# Reading the interface of a minibinder and a YbjN protein

Our target is a YbjN domain-containing protein from Myxococcales.

Target sequence: MGQLFDALERYFEDDDWHSERRDETTLEFRVDYGEGREWGCLALAIEDAEQFLFYSVLLERAPEDRRAELGEFVIRANYGLQVGNFELDLDDGEVRFKTSIDVEGTSLDHQLWRNLVDLNLMMMGVYYDGLMAVIGGDKTAAEAIAAIESRETSDA

Starting minibinder: NNPSVARYLRIYPFKGFYYLVFRLKDGNKVAQVEFQKAEGYLDEIEEVKRRIAELDEERLRELHERIFRGELKGLSSREKIEYIRRFLDR

Structure prediction before any mutation:
Amino acid sequence: MGQLFDALERYFEDDDWHSERRDETTLEFRVDYGEGREWGCLALAIEDAEQFLFYSVLLERAPEDRRAELGEFVIRANYGLQVGNFELDLDDGEVRFKTSIDVEGTSLDHQLWRNLVDLNLMMMGVYYDGLMAVIGGDKTAAEAIAAIESRETSDA
Amino acid sequence: NNPSVARYLRIYPFKGFYYLVFRLKDGNKVAQVEFQKAEGYLDEIEEVKRRIAELDEERLRELHERIFRGELKGLSSREKIEYIRRFLDR
């Protein structure tokens, strides 16, 4: 096991995440936001690149006939994000949100680790219902994005 | 000192919203509350966050469970702030 993976494992232990080692580079766990919103998480250390990656991975893969629409959703959601991005694998329908950092010549302290993880989880939580609506065929990409990003305070 | 929650220190502004997020140490369950941005709301949400940070473990677990199981679902942002304040005032 590498030096970066040891630091990664220490962070998740210190922050009390219930995780399991997938292999010598990767921790995995599930997160639950309630109301049926649950997804998988992967935390990776890439030793030779000196990089950490964190993924929130949607448990449900997009059916082939929904991938083009979900691609539009992902493009719309990603435009203007300050940190991280969604990814869609057009070959198998996997959807995930990625945050990552290059730590060459440095290390991450606890707060920077938390920032890398927490922002990722928050973004998946914000867009989760939209992702599921597009996968299920209930909304177009534009409708789903509008429902997430353009809600008004009409009852002020 | 709050040994049960490592993460509710965060209010994220994102687009037209503020998101208050917190998690308890004994699980991978996350409470996340969305508030529409409006004048004065950030100050109110910051005050609520500060008071949540001061709860004892039993009350913190209760608030987390209420949010996690969806008791704030369907409420307006004002109603969410008031719900949490009433909880905190008990």
């Amino acid at each position: 096991m590498g030096q970066l993976f040891d630091a990664l494992e220490r962070y998740f232990e210190d922050d009390d995440w219930h995780s399991e080692r997938r292999d010598e580079t990767t921790l995995e766990f599930r997160v639950d936001y309630g109301e049926g919103r649950e997804w998988g998480c992967l935390a990776l250390a890439i030793e030779d690149a000196e990089q950490f990656l964190f993924y929130s991975v949607l448990l449900e893969r997009a059916p082939e006939d929904r991938r083009a629409e979900l691609g539009e959703f992902v493009i719309r959601a990603n435009y203007g994000l300050q940190v991280g991005n969604f990814e869609l694998d057009l070959d198998d329908g996997e959807v995930r949100f990625k945050t990552s950092i290059d730590v060459e010549g440095t290390s991450l302290d606890h707060q920077l680790w938390r920032n890398l993880v927490d922002l990722n989880l928050m973004m998946m939580g914000v867009y989760y219902d939209g992702l599921m609506a597009v996968i299920g065929g209930d909304k177009t990409a534009a409708e789903a994005i509008a429902a997430i990003e353009s809600r008004e305070t009409s009852d002020a | 000192n709050n040994p049960s929650v490592a993460r509710y220190l965060r209010i994220y502004p994102f687009k037209g919203f503020y998101y208050l997020v917190f998690r308890l140490k004994d699980g991978n369950k996350v409470a996340q509350v969305e508030f529409q941005k409006a004048e004065g709301y950030l100050d109110e949400i910051e005050e609520v966050k500060r008071r949540i940070a001061e709860l004892d473990e039993e009350r913190l677990r209760e608030l987390h469970e209420r949010i996690f199981r969806g008791e704030l679902k369907g409420l307006s942002s004002r109603e969410k702030i008031e719900y949490i304040r009433r909880f905190l005032d008990r």

Every structure and outcome here is a computer prediction, not a laboratory measurement.

## G27L

We begin with G27L, at a binder loop glycine that grazes target H18. The change is computed to be neutral. Leucine also only brushes H18, so its bulk seems to find little use.

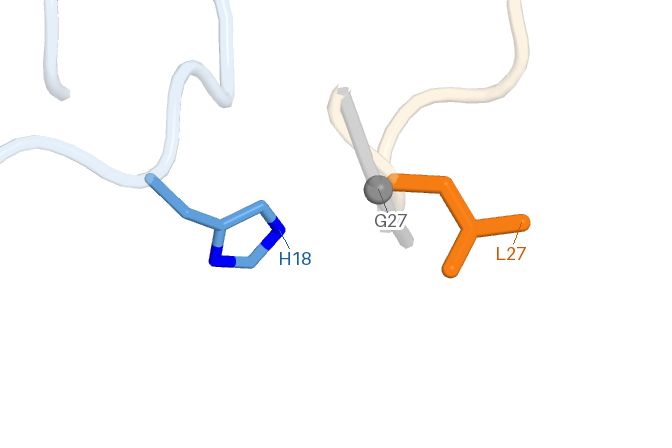
G27L beside target H18, with the old side chain gray, the new one orange and target residues blue. Each close-up shows one of several predicted models, with close polar atoms joined by dashes; only those that persist from model to model count as bonds in the text.

## Y12T

Y12, on the binder's first strand, rests against target L119 and M122. Threonine here is expected neither to help nor to hurt. It loses L119 but keeps M122, suggesting that the ring is dispensable.

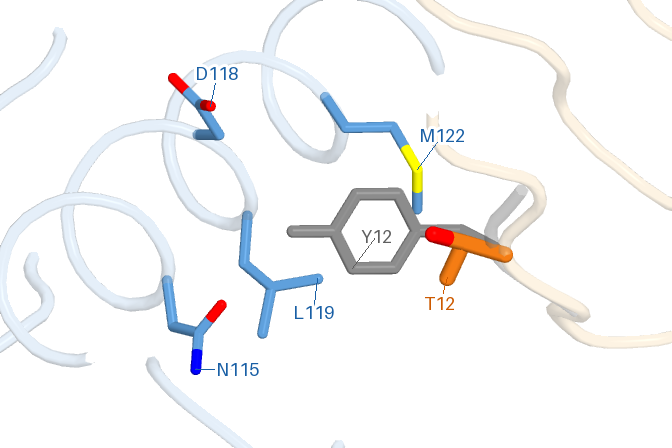
Y12T with target D118, L119 and M122.

## N28Y

The binder's loop residue N28 touches target W17 and H18, hydrogen-bonds to the backbones of H18 and R30, and pairs backbone to backbone with D32. N28Y comes out about even. Tyrosine keeps only the W17 contact and D32 pairing; new hydrogen bonds from binder Y12 and K15 may compensate.

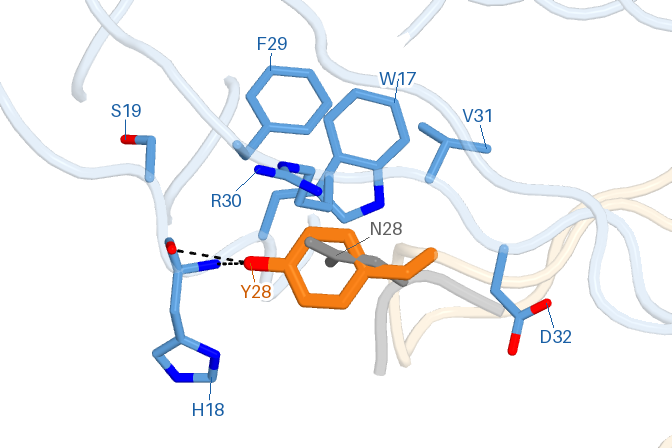
N28Y among target W17, H18, R30 and D32.

## G70A + K73D + S76N

Binder G70 and K73 skim target E35, and S76 skims D155. Changing all three loop residues is computed to make little difference. A70 settles against E35 and N76 against D155, while D73 has no lasting contact. These peripheral exchanges apparently add little.

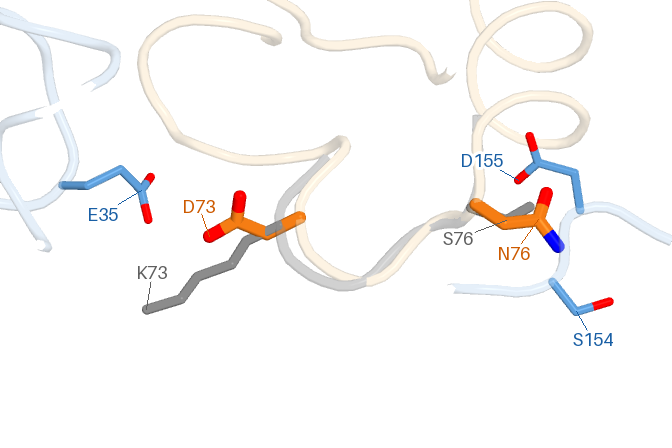
S76N and K73D near target E35, S154 and D155.

## Q32K + Q36N + R69N

On the binder's third strand, Q32 lies against target Y33 and M122, and Q36 grazes E152 and T153; helical R69 grazes E35. Again the prediction is neutral. K32 trades M122 for a hydrogen bond to the target's G125 backbone, possibly an even exchange. N36 disengages, and N69 stays marginal.

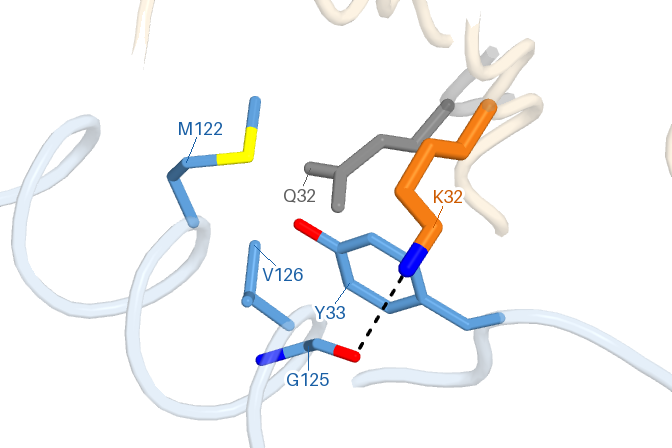
Q32K with target Y33, M122 and G125.

## K15S

Now we shorten binder K15, a loop lysine salt-bridged to target E149. The computed effect is negligible, and the starting design remains our baseline. Serine holds no steady contact, and binder E34 loses its bridge to target R151. Neither charge pair seems essential here, perhaps because water competes for such partners.

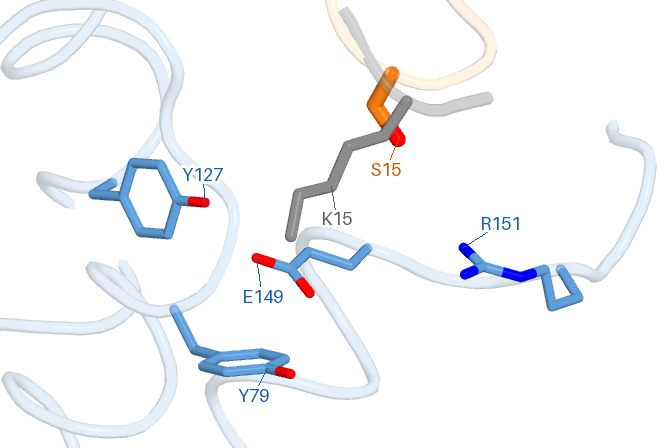
K15S near target Y127, E149 and R151.

## Y12F + Q32P

Recall that binder Y12 touches target L119 and M122, while Q32 touches Y33 and M122. This pair is computed to be favorable and becomes the baseline. F12 lies against D118 and M122, and P32 retains Y33. Dropping a hydroxyl may suit this largely nonpolar helix face, and proline may stiffen the binder, but we cannot separate their contributions.

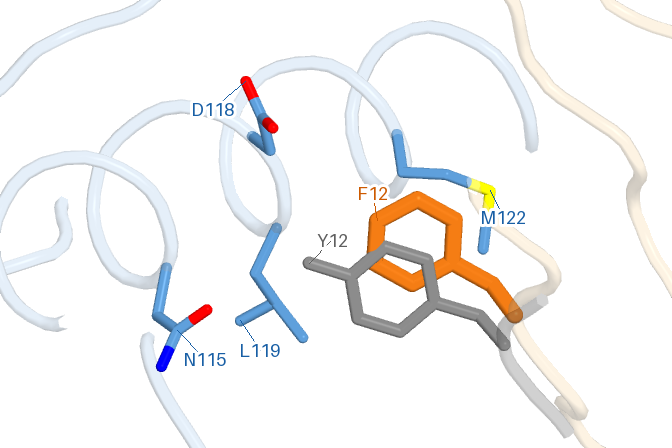
Y12F with target D118, L119 and M122.

## F17H + Y19L + N28S

On the binder's second strand, F17 contacts target R151 and Y19 covers M122 and V126; N28 holds its loop network. This candidate is expected to hurt badly. The binder shifts: H17 meets E149, L19 keeps both partners, and S28 retains only the D32 pairing. Smaller side chains may give less support, though no single change can be blamed.

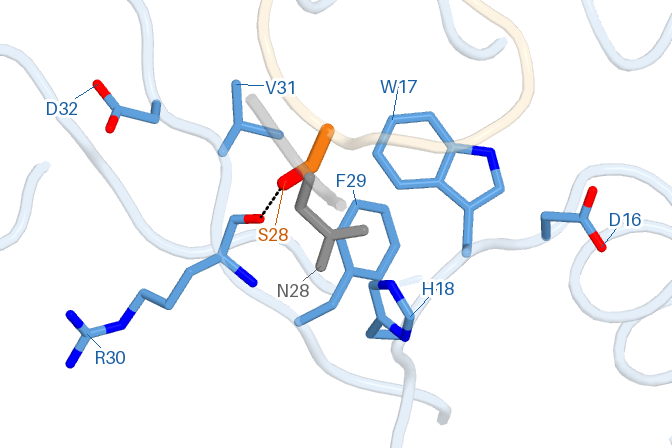
N28S among target W17, H18, R30 and D32.

## K15I + D26N + G70F

All three sit in binder loops: K15 against target E149, D26 just reaching H18, and G70 just reaching E35. The combination is computed to be strongly unfavorable. No reliable binding arrangement emerges, so we have no contacts to explain why.

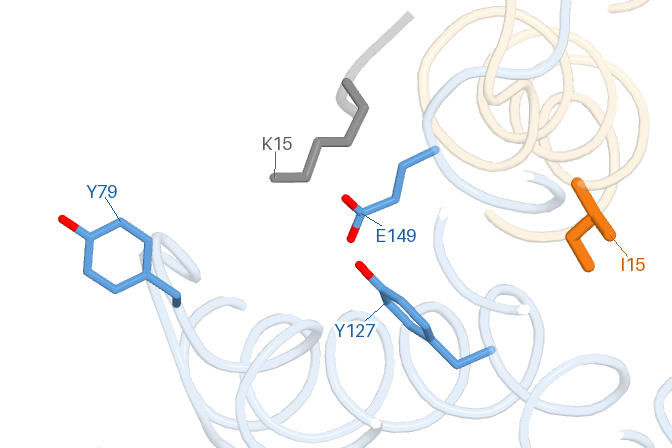
K15I, laid onto the baseline's pose, near target Y79, Y127 and E149.

## R10S + N28G + S77D

Binder R10, on the first strand, salt-bridges target D118 and hydrogen-bonds to N115. N28 grips the W17 region, and helical S77 bonds through its backbone to D155. We see a large unfavorable prediction and a shifted binder. S10 and D77 lose contact, and G28 keeps only the D32 pairing. Releasing several polar anchors together may be too much.

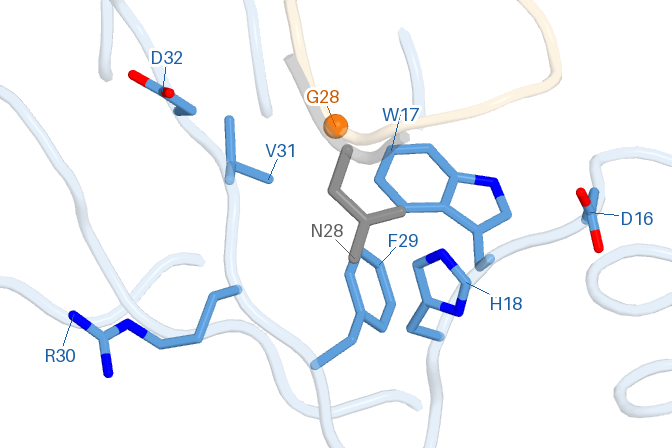
N28G among target W17, H18, R30 and D32.

## P32Q + E34A + S77D

Binder P32 rests on target Y33, E34 bridges to R151, and S77 bonds to D155. These changes are expected to hurt considerably. The binder moves, with Q32 still on Y33 but A34 and D77 disengaged. Aspartate might be repelled by the target's acidic tail, although S77D is never tested alone.

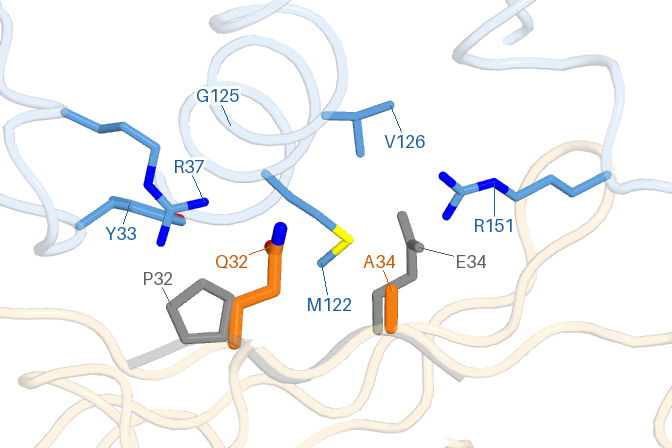
P32Q and E34A with target Y33, M122 and R151.

## E39S

Binder E39 sits in a loop with no persistent target partner. Serine is computed to be unfavorable. It grazes target D155, while binder F12 loses D118 and V21 gains M122. These contacts offer no clear explanation.

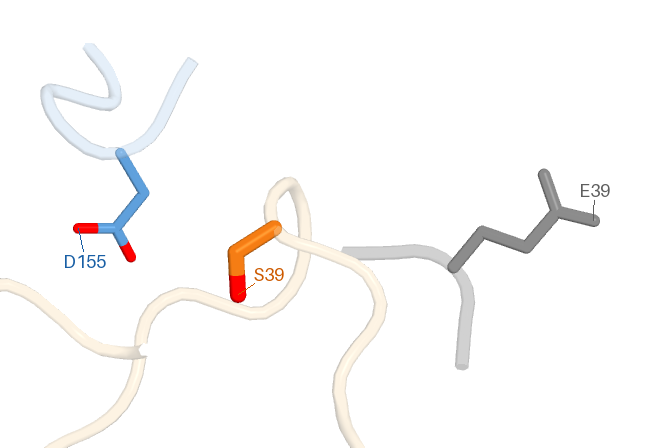
E39S near target D155, with the old binder laid onto the new pose.

## K15V + N28L + E34L

Here nonpolar residues replace binder K15, which touches target E149; N28, bonded to H18 and R30; and E34, paired with R151. The computed result is very unfavorable, with no dependable placement of the binder. Hydrophobic side chains plausibly suit these polar surroundings poorly, but we cannot assign individual blame.

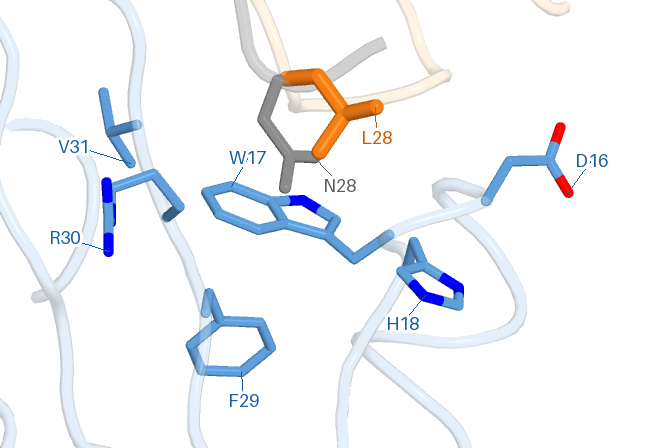
N28L with target W17, H18 and R30.

## Y8M

The binder's loop residue Y8 leans on target D15 and hydrogen-bonds to D16. Methionine is expected to help, and we carry it forward. M8 lies against D118 and L121, while binder R7 picks up D15. A flexible, nonpolar chain probably fits this helix surface better than tyrosine does.

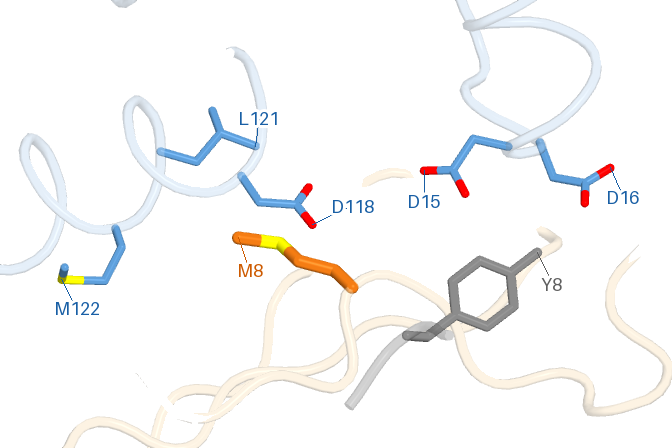
Y8M with target D15, D16, D118 and L121.

## K29E + V30I + Y41L

In the binder, K29 brushes target D32, V30 pairs with D32's backbone and touches Y33, and helical Y41 has no regular partner. Together the changes are computed to be favorable, giving a new baseline. I30 keeps valine's contacts and adds V31 and L121. That extra packing is a plausible reason, since E29 faces a like charge on D32 and L41 stays uninvolved, but it is not isolated.

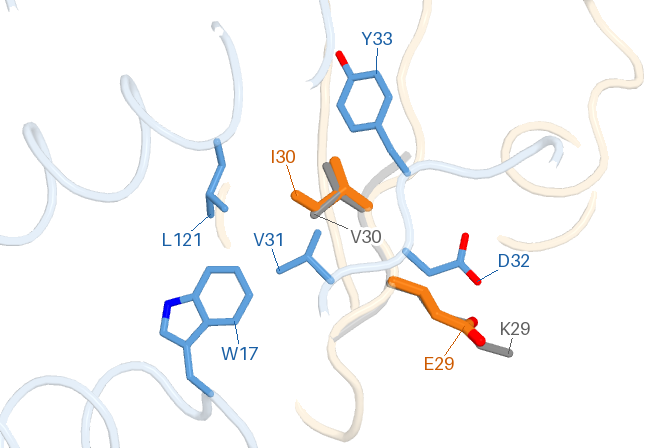
V30I and K29E with target V31, D32, Y33 and L121.

## F17R + I30V + E34R

Binder F17 and E34 both engage target R151, while I30 contacts V31, Y33 and L121. This candidate is expected to hurt. R17 and R34 bond instead to the backbones of target A147 and A156, and V30 gives up V31 and L121. Both lost packing and positive charge near R151 could contribute.

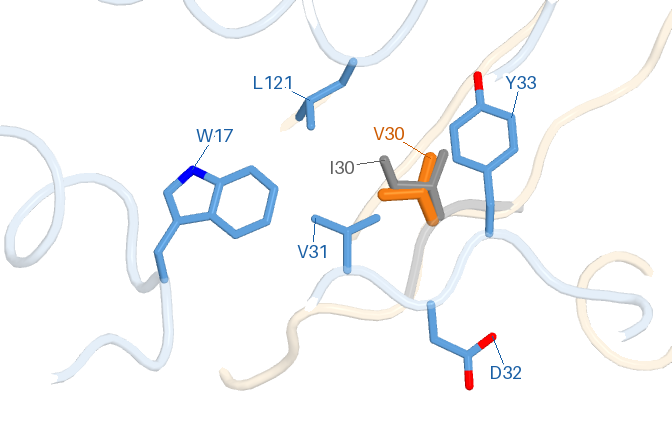
I30V with target V31, Y33 and L121.

## K15R + Y19N + D26E

Binder K15 touches target E149, Y19 covers M122 and V126, and D26 grazes H18. The set is computed to be unfavorable, so the baseline stands. R15 bridges to E149 and bonds to target A77, Y79 and Y127, and E26's backbone bonds to H18. But N19 scarcely reaches its partners, and binder F14, F17 and V21 each lose a contact. The new polar bonds apparently cannot repay that packing.

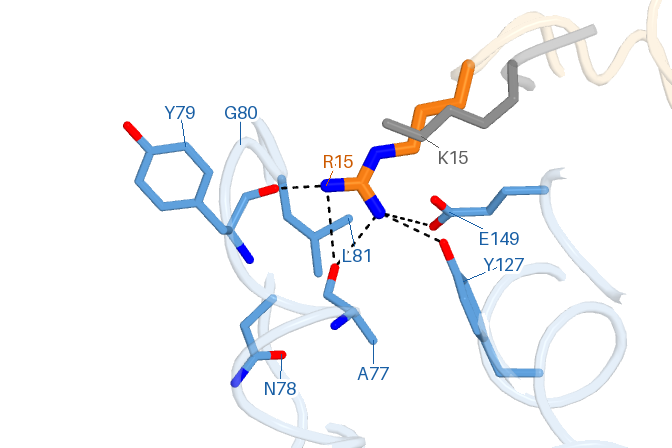
K15R with target A77, Y79, Y127 and E149.

## What the target asks of a binder

The best design carries Y8M + Y12F + K29E + V30I + Q32P + Y41L. It is computed to be far more favorable than the start, with a confidently predicted interface.

Final sequence: NNPSVARMLRIFPFKGFYYLVFRLKDGNEIAPVEFQKAEGLLDEIEEVKRRIAELDEERLRELHERIFRGELKGLSSREKIEYIRRFLDR

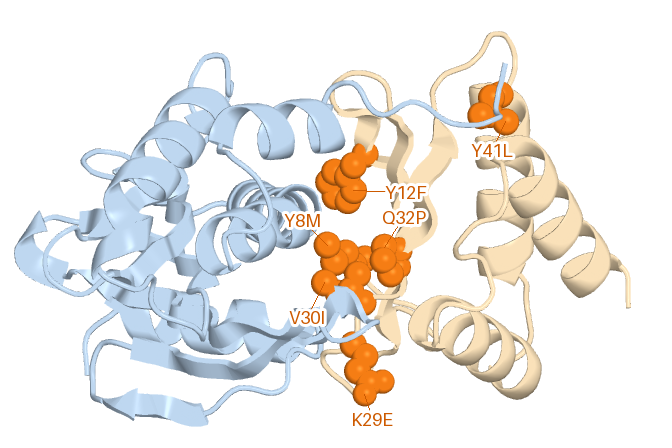
The final complex, with the target pale blue, the binder pale orange and changed side chains as orange spheres.

The predictions favor nonpolar coverage of the target helix around L121, M122 and V126, supplied by binder M8, F12, F14, Y19, V21 and I30. Flexible methionine at 8 has the most direct support. Phenylalanine at 12, isoleucine at 30 and proline at 32, the last two touching target Y33, are favored only within combinations; F14 and V21 are never varied.

Around that core, the favored design keeps binder R10 against target D118, F17 and acidic E34 against R151, and backbone pairing from positions 28 and 30 to D32. Binder position 28 accepts asparagine or tyrosine, both reaching target W17, and position 15 tolerates serine in the starting design.

The predictions discourage E39S, and combinations that shrink binder Y19, replace F17 or E34, put branched hydrophobes at 15, or remove several polar anchors at once. Overall, they favor preserving the central packing over adding hydrogen bonds at its edge.